Interviewer: The starting design is an antibody Fv against a DUF6514 family protein from uncultured Oscillibacter sp.

Target: MSGNDAHSSGHTYQYELYQMASAGSSSPYGILGRERLGGAWATVAVIAAFSDNREAVMRLAEKCTDLQLSPGQLLDVVSDFIAQESMDAPSRRKRGTQ

Starting design: VH: EVQLQQSGAELVKPGASVKLSCKASGYTDKLNIMHWVKQRPGRGLEWIGRIYPALDLTKYNEKFKSKATLTVDKPSSTAYMQLSSLTSEDSAVYYCARTQLGDGRAMEYWGQGTTLTVSS VL: QAVVTQESALTTSPGETVTLTCRSSTGAVTTSNYANWVQEKPDHLFTGLIGGTSNRLPGVPARFSGSLIGNKAALTITGAQTEDEAIYFCALYINRLWVFGGGTKLTVL

This is the structural model for those sequences.
């Protein structure tokens, strides 16, 4: 969903990787959600800094876009993703140290 | 139009495991969440958890986290719930119910239920 | 740990308006709880009626409506019919989990 892809006009929602420029976090990656409102894209959801696995978050964002996930359900999906993350990539899972 | 067909009644002994199924017909794999619900007389309904087939994610009610395992077989559009280390407290009718990944979070379609009896 | 509370039983008559309520132990019920109403008829026949507080599901008669009244979710049946005799469960979305109430047995005499 950069401003470059106007040809995705059939979508109402777009999700993409989000990373704050000055993150001191060991889990710097999040998701940003946008909604098409009146012919323009508006940011309607941001969940910051919840994962250290860039590729997994990018894939999750792509799936959320493909499915046209409602922004009101994004936090549920991200919360469930965090719980699952330790099962998919042991080197990426630091939850056992809590 | 979605229909959910659940597997037949089960009679099992304490300590065993059982795997219950819920097959969706008229189902598309997009935008679906399958829920599992337990009903005991006098205890109302208890939400066990949900599975997102398209996202490969699950979420459990903490009460059931060590009891239930939710899976899906996408080619057959069948959701499964395995219950382990069965006790008499697991005797209940179990339902699957479906919502879409959209606003409203409605449990629109329900299966007919599977009766599980755990008896020594 | 959240508890959702419903009237255990209500009695009405054909043609009357009846309202069932659904209260949360965690505070006021809001639209963020996405209240659901589900009807159970004999023999374990469950039908979704309302989702997202007020959204009537496809095929559900117009006499069923959902709302928020005070601090509770509410299901109103305007012009109750004898076939509406059933058990009605509400479910509230609390802390990313669904919590069901104990159900209200509605008798229509």
């Amino acid at each position: 969903m950069s401003g470059n892809d106007a040809h995705s006009s059939g979508h109402t929602y777009q999700y993409e990787l989000y990373q704050m420029a000055s993150a001191g976090s060991s889990s710097p990656y999040g998701i940003l959600g946008r909604e098409r409102l009146g012919g323009a894209w508006a940011t309607v959801a941001v969940i910051a800094a919840f994962s250290d696995n860039r590729e997994a978050v990018m894939r999750l964002a792509e799936k959320c876009t493909d499915l046209q996930l409602s922004p009101g359900q994004l936090l549920d999906v991200v919360s469930d993703f965090i719980a699952q993350e330790s099962m998919d990539a042991p080197s990426r899972r630091k939850r056992g140290t809590q | 139009e979605v229909q959910l067909q659940q597997s037949g009644a089960e009679l099992v002994k304490p300590g065993a495991s059982v795997k219950l199924s819920c097959k969706a017909s008229g189902y598309t794999d997009k935008l679906n969440i399958m829920h599992w619900v337990k009903q005991r007389p006098g205890r109302g309904l208890e939400w066990i958890g949900r599975i997102y087939p398209a996202l490969d994610l699950t979420k459990y009610n903490e009460k059931f986290k060590s009891k239930a395992t939710l899976t899906v077989d996408k080619p057959s559009s069948t959701a499964y719930m395995q219950l382990s280390s069965l006790t008499s407290e697991d005797s209940a009718v179990y339902y699957c119910a479906r919502t879409q990944l959209g606003d409203g979070r409605a449990m629109e379609y329900w299966g007919q239920g599977t009766t599980l009896t755990v008896s020594s | 740990q959240a508890v959702v509370t419903q009237e255990s039983a209500l009695t009405t008559s054909p043609g009357e308006t009846v309202t069932l309520t659904c209260r949360s132990s965690t505070g006021a019920v809001t639209t963020s709880n996405y209240a659901n109403w589900v009807q159970e008829k004999p023999d374990h026949l469950f039908t979704g009626l309302i989702g997202g507080t007020s959204n009537r599901l496809p095929g559900v008669p117009a006499r069923f409506s959902g709302s928020l009244i005070g601090n509770k979710a509410a299901l109103t049946i305007t012009g109750a019919q004898t076939e509406d005799e059933a058990i009605y469960f509400c479910a509230l979305y609390i802390n990313r989990l669904w919590v069901f109430g104990g159900g209200t047995k509605l008798t229509v005499l």

How does it sit?

Designer: VH Leu55 rests against target Lys63, Leu67 and Val77. VH Arg50 and Tyr52 engage target Asp80, while VH Arg105, VL Tyr93 and VL Arg96 meet target Asp76. Numbering is sequential along each chain. All structures and binding effects here are a prediction model's plausible guesses, not measurements.

Interviewer: What happens with VH Y52F, K59F and R105L?

Designer: This candidate underperforms badly in silico, and no reliable pose emerges. It removes the hydroxyl bonding to target Asp80 and the charge pairing with Asp76, so lost polar anchoring is a likely cause.

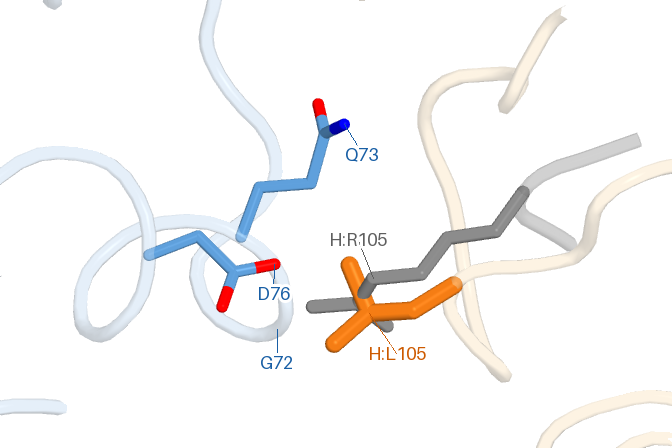
VH R105L beside target Gly72, Gln73 and Asp76, with the old side chain gray, the new one orange and target residues blue. Throughout, dashed lines are the polar contacts of just the one model drawn; the text goes by what most predictions agree on, which may be fewer bonds.

Interviewer: And VH D103G with R105F?

Designer: The modelled interaction gets weaker. VH Asp103 only grazes target Ser70, so the larger loss is probably VH Arg105: phenylalanine still touches target Gln73 but gives up the Asp76 salt bridge and the hydrogen bond to Gly72's backbone.

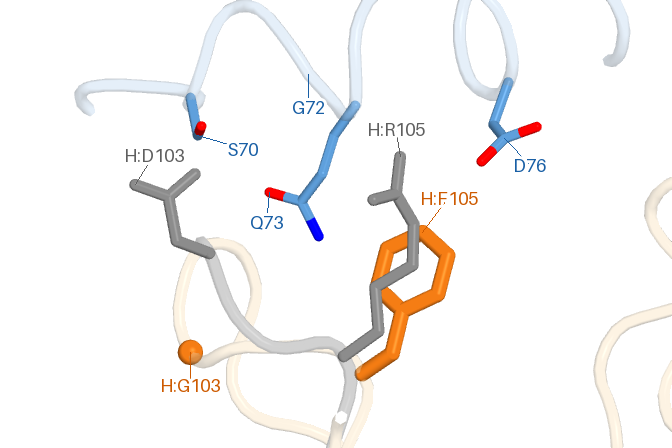
VH R105F and D103G with target Ser70, Gly72, Gln73 and Asp76.

Interviewer: What about VH I33T and L55T with VL Y34I?

Designer: The calculation strongly disfavors them and cannot place the antibody confidently. Of the replaced residues, only VH Leu55 steadily touches the target. Smaller, polar threonine may cover that patch poorly, though the other substitutions could disturb the loops.

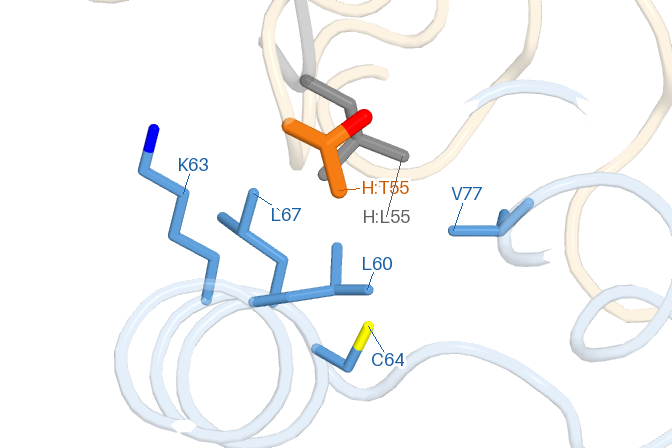
VH L55T with target Leu60, Lys63, Cys64, Leu67 and Val77.

Interviewer: How does VH L55F fare alone?

Designer: It underperforms in silico. The ring additionally reaches target Leu60 and Cys64, but VH Tyr52 loses its hydrogen bond and packing with target Asp80. The bulk seems to displace a useful neighbour.

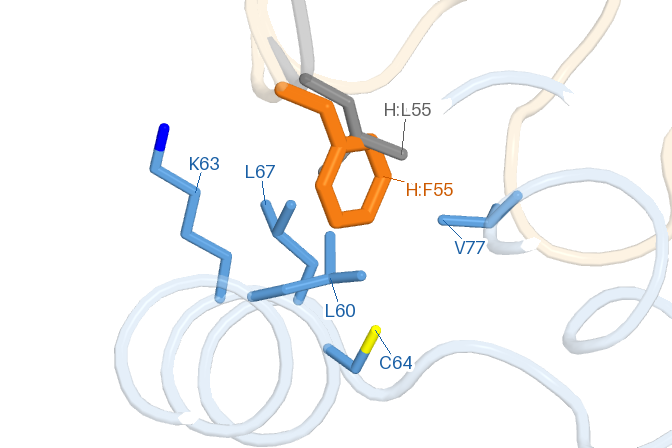
VH L55F with target Leu60, Lys63, Cys64, Leu67 and Val77.

Interviewer: And VH Y52E?

Designer: The calculation disfavors it. A hydrogen bond donor gives way to a negative charge beside target Asp80, which presumably repels it. VH Lys59, VL Tyr93 and VL Arg96 also lose packing.

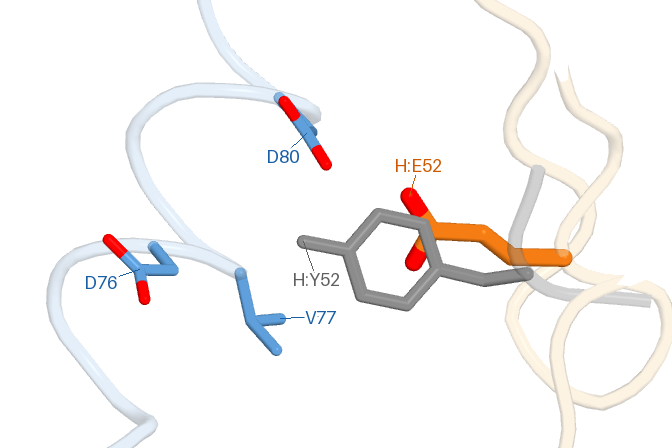
VH Y52E with target Asp76, Val77 and Asp80.

Interviewer: What does combining VH L55F and R105F do?

Designer: It weakens the modelled interaction. VH Phe55 again covers more surface, and VH Ala54 gains a backbone hydrogen bond to target Lys63, but VH Phe105 cannot keep arginine's bonds to target Gly72 and Asp76.

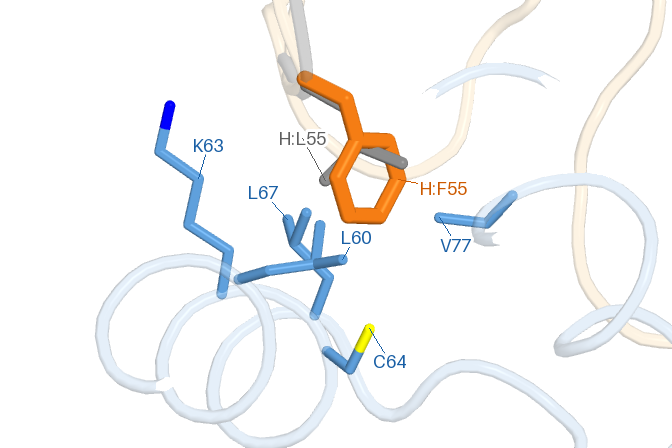
VH L55F near target Leu60, Lys63, Cys64, Leu67 and Val77.

Interviewer: And VH L55F with D103S?

Designer: That candidate underperforms by a wide margin in silico. Without a dependable pose, contacts cannot explain why it falls further than L55F alone.

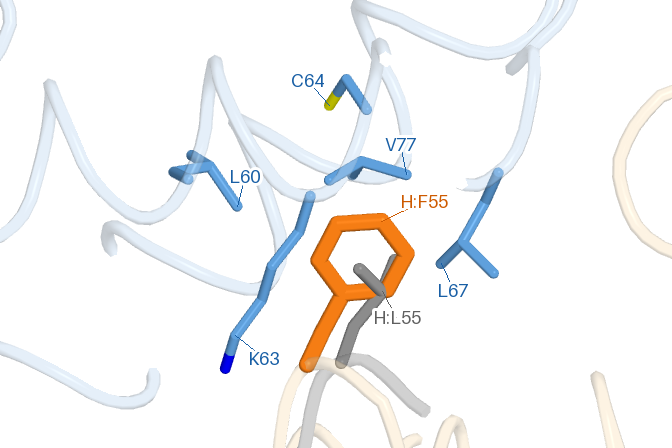
VH L55F beside target Leu60, Lys63, Cys64, Leu67 and Val77.

Interviewer: How about VH Y52H and L55A?

Designer: The modelled interaction gets much weaker, and the pose is uncertain. Alanine probably leaves target Leu67 and Val77 poorly covered, while histidine may not reach Asp80 as tyrosine does.

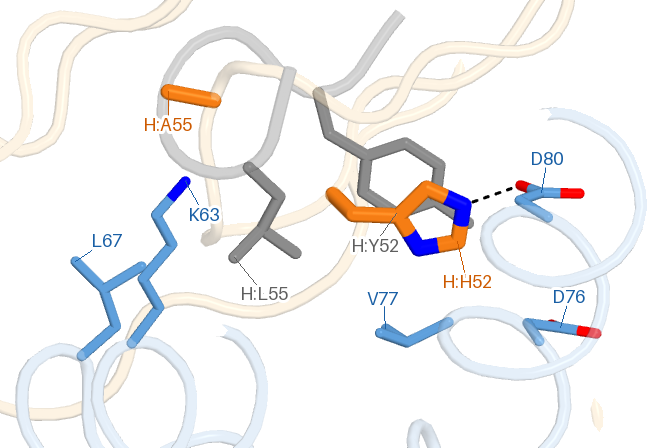
VH Y52H and L55A with target Lys63, Leu67, Asp76, Val77 and Asp80.

Interviewer: What about VH L31R, D56S and R105K?

Designer: They come out about level in silico, so the baseline stays. VH Arg31 still touches target Leu67, and VH Ser56 trades the salt bridge with target Lys63 for a backbone hydrogen bond to Gln84. VH Lys105 keeps the bridge to target Asp76, suggesting that charge matters most there.

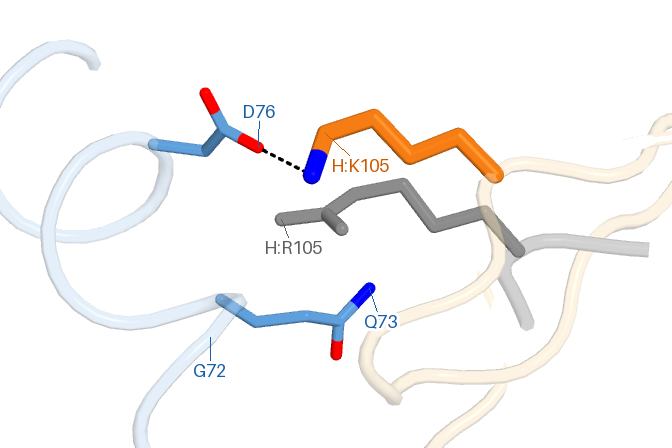
VH R105K with target Gly72, Gln73 and Asp76.

Interviewer: And VH L31D, D103G and R105F?

Designer: This set is disfavored by the calculation. VH Asp31 loses leucine's contact with target Leu67. VH Phe105 lies against target Gln73 and Asp76, but touching the acid apparently cannot replace pairing with its charge.

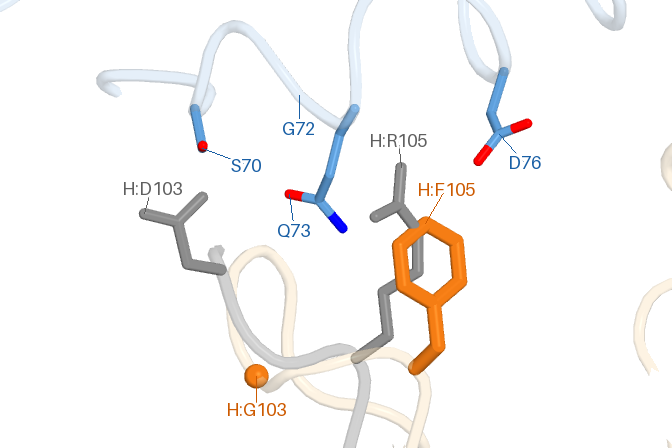
VH R105F and D103G near target Ser70, Gly72, Gln73 and Asp76.

Interviewer: What comes of VH L55E with L101M?

Designer: A far weaker modelled interaction, with no trustworthy pose. Burying glutamate against target Leu67 and Val77 is likely costly, though methionine could also upset the packing on Leu69 and Gln73.

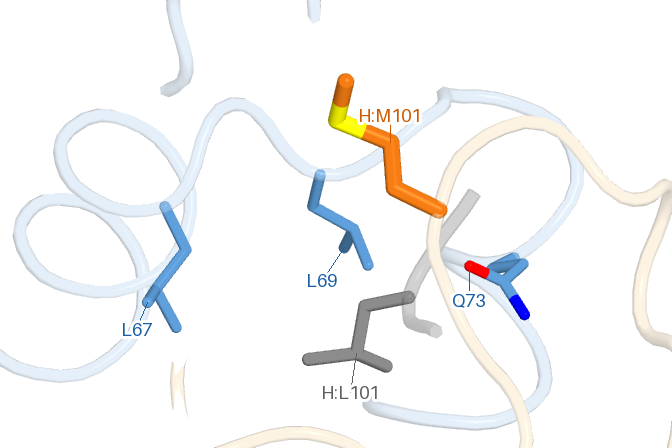
VH L101M, laid onto the earlier design's pose, with target Leu67, Leu69 and Gln73.

Interviewer: And VH K30R with L31M?

Designer: The modelled interaction is essentially unchanged, and neither is kept. Both positions still touch target Leu67. VH Arg30 adds a salt bridge to target Asp66, perhaps too exposed to water to help.

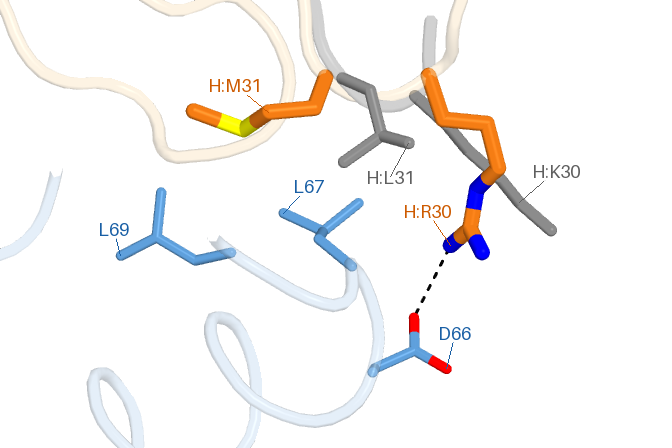
VH K30R and L31M with target Asp66, Leu67 and Leu69.

Interviewer: How do VH A54G, T58K and G104D fare?

Designer: They outperform the start in silico and form the new baseline. VH Gly54 eases off target Leu67, VH Lys58 bonds to target Gln84 through its backbone, and VH Asp104 makes no lasting contact. Nearby, VH Tyr52 and Leu57 gain packing on target Val77, and VH Leu55 on target Cys64. The loop may settle closer, but no single substitution can take the credit.

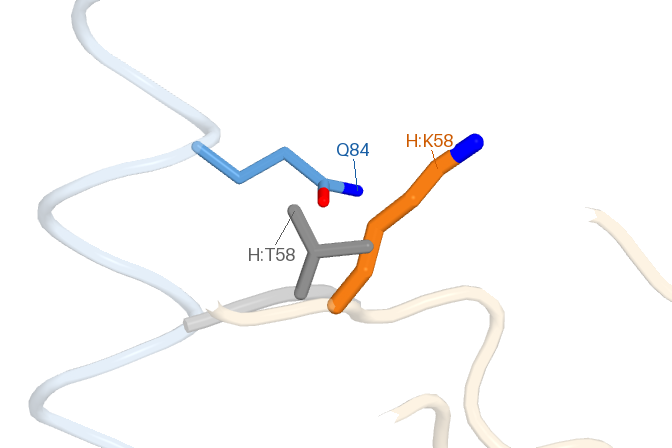
VH T58K with target Gln84.

Interviewer: From there, what about VH Y52F and G54N?

Designer: The calculation disfavors the pair. VH Asn54 meets target Leu67, but VH Phe52 keeps only target Val77, losing Asp80, as does VH Lys59. That points to the missing hydroxyl.

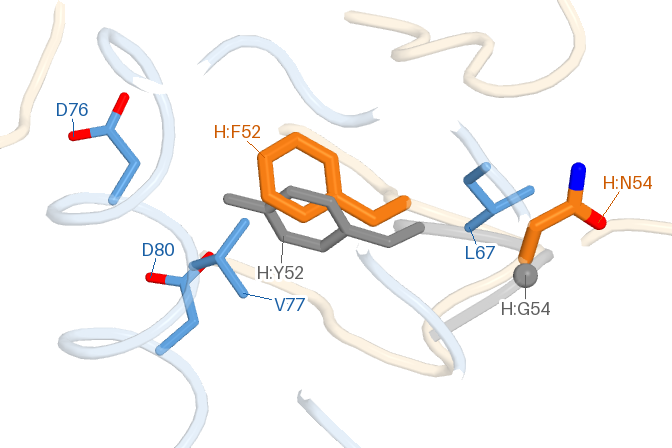
VH Y52F and G54N with target Leu67, Asp76, Val77 and Asp80.

Interviewer: And VH L55W?

Designer: The modelled interaction gets weaker. Tryptophan reaches target Leu60, but VH Asp56 loses its salt bridge to target Lys63, and VH Leu57 leaves target Val77. As with phenylalanine, the ring seems to cost its neighbours more than it gains.

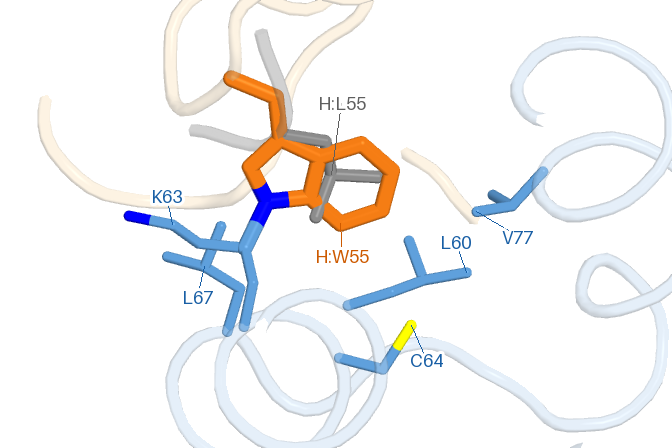
VH L55W with target Leu60, Lys63, Cys64, Leu67 and Val77.

Interviewer: What about VH K30Y with D103G?

Designer: The calculation favors them, and both join the baseline. VH Tyr30 rests on target Leu67, which lysine only brushes. VH Gly103 exchanges aspartate's hydrogen bond to target Ser70 for a backbone bond to Gln73. Either could help, and this hints that R105F is the burden in the earlier D103G candidates.

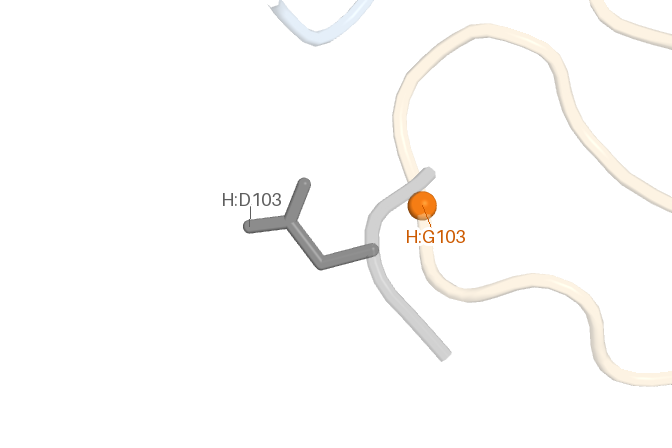
VH D103G, with the old binder laid onto the new pose and no target residue close enough to draw.

Interviewer: And VH L31G?

Designer: It outperforms the baseline in silico and is carried forward. Leucine and glycine both merely skim target Leu67. VH Leu57 gains target Gln84, while VH Leu55 loses target Cys64. These contacts do not clearly explain the gain; glycine may let the loop relax.

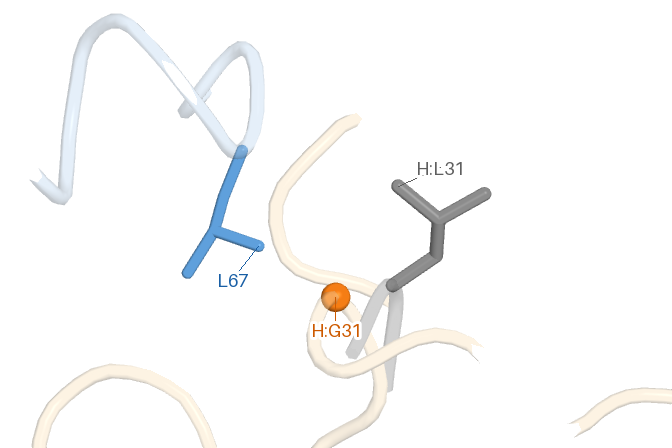
VH L31G with target Leu67.

Interviewer: How about VH M34I and R105F?

Designer: The modelled interaction gets far weaker. VH position 34 has no steady target contact either way. VH Phe105 forfeits the bonds to target Gly72 and Asp76, and VH Gln100 and Leu101 lose backbone bonds to target Gln73 and Ser70. A salt bridge gained between VL Arg96 and target Asp76 apparently cannot compensate.

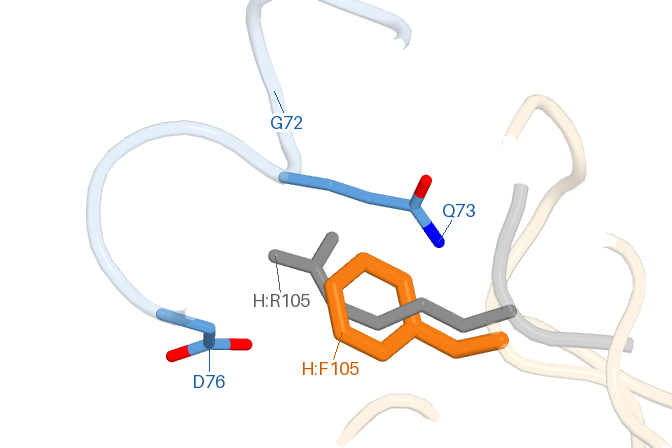
VH R105F with target Gly72, Gln73 and Asp76.

Interviewer: Which design is best overall?

Designer: The one carrying VH K30Y, L31G, A54G, T58K, D103G and G104D, with VL unchanged. It far outperforms the start in silico, with a confidently predicted interface.

Final design: VH: EVQLQQSGAELVKPGASVKLSCKASGYTDYGNIMHWVKQRPGRGLEWIGRIYPGLDLKKYNEKFKSKATLTVDKPSSTAYMQLSSLTSEDSAVYYCARTQLGGDRAMEYWGQGTTLTVSS VL: QAVVTQESALTTSPGETVTLTCRSSTGAVTTSNYANWVQEKPDHLFTGLIGGTSNRLPGVPARFSGSLIGNKAALTITGAQTEDEAIYFCALYINRLWVFGGGTKLTVL

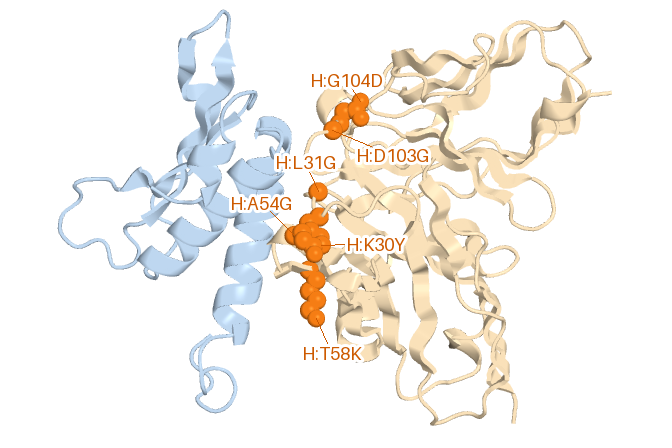
The whole final complex, with the target pale blue, the binder pale orange and side chains that differ from the start as orange spheres.

Interviewer: What does this target want from a binder?

Designer: The predictions favor charged and hydrogen-bonding partners for its helical acids. Target Asp80 takes VH Arg50 and the hydroxyl of VH Tyr52. Target Asp76 takes VL Tyr93 and a positive side chain at VH 105, arginine or possibly lysine.

They also favor moderately sized hydrophobic side chains: leucines at VH 55, 57 and 101 cover target Leu67, Leu69, Val77 and Phe81. The backbone around VH 101 bonds to target Ser70 and Gln73. Glycine is favored at VH 31 and appears in favored combinations at VH 54 and 103.

The calculation argues against an acid at VH 52 or a bulky ring at VH 55. It also disfavors every combination that removes VH Tyr52, shrinks or charges VH Leu55, or makes VH 105 hydrophobic. Extra packing is not predicted to pay when it costs the polar bonds beside it.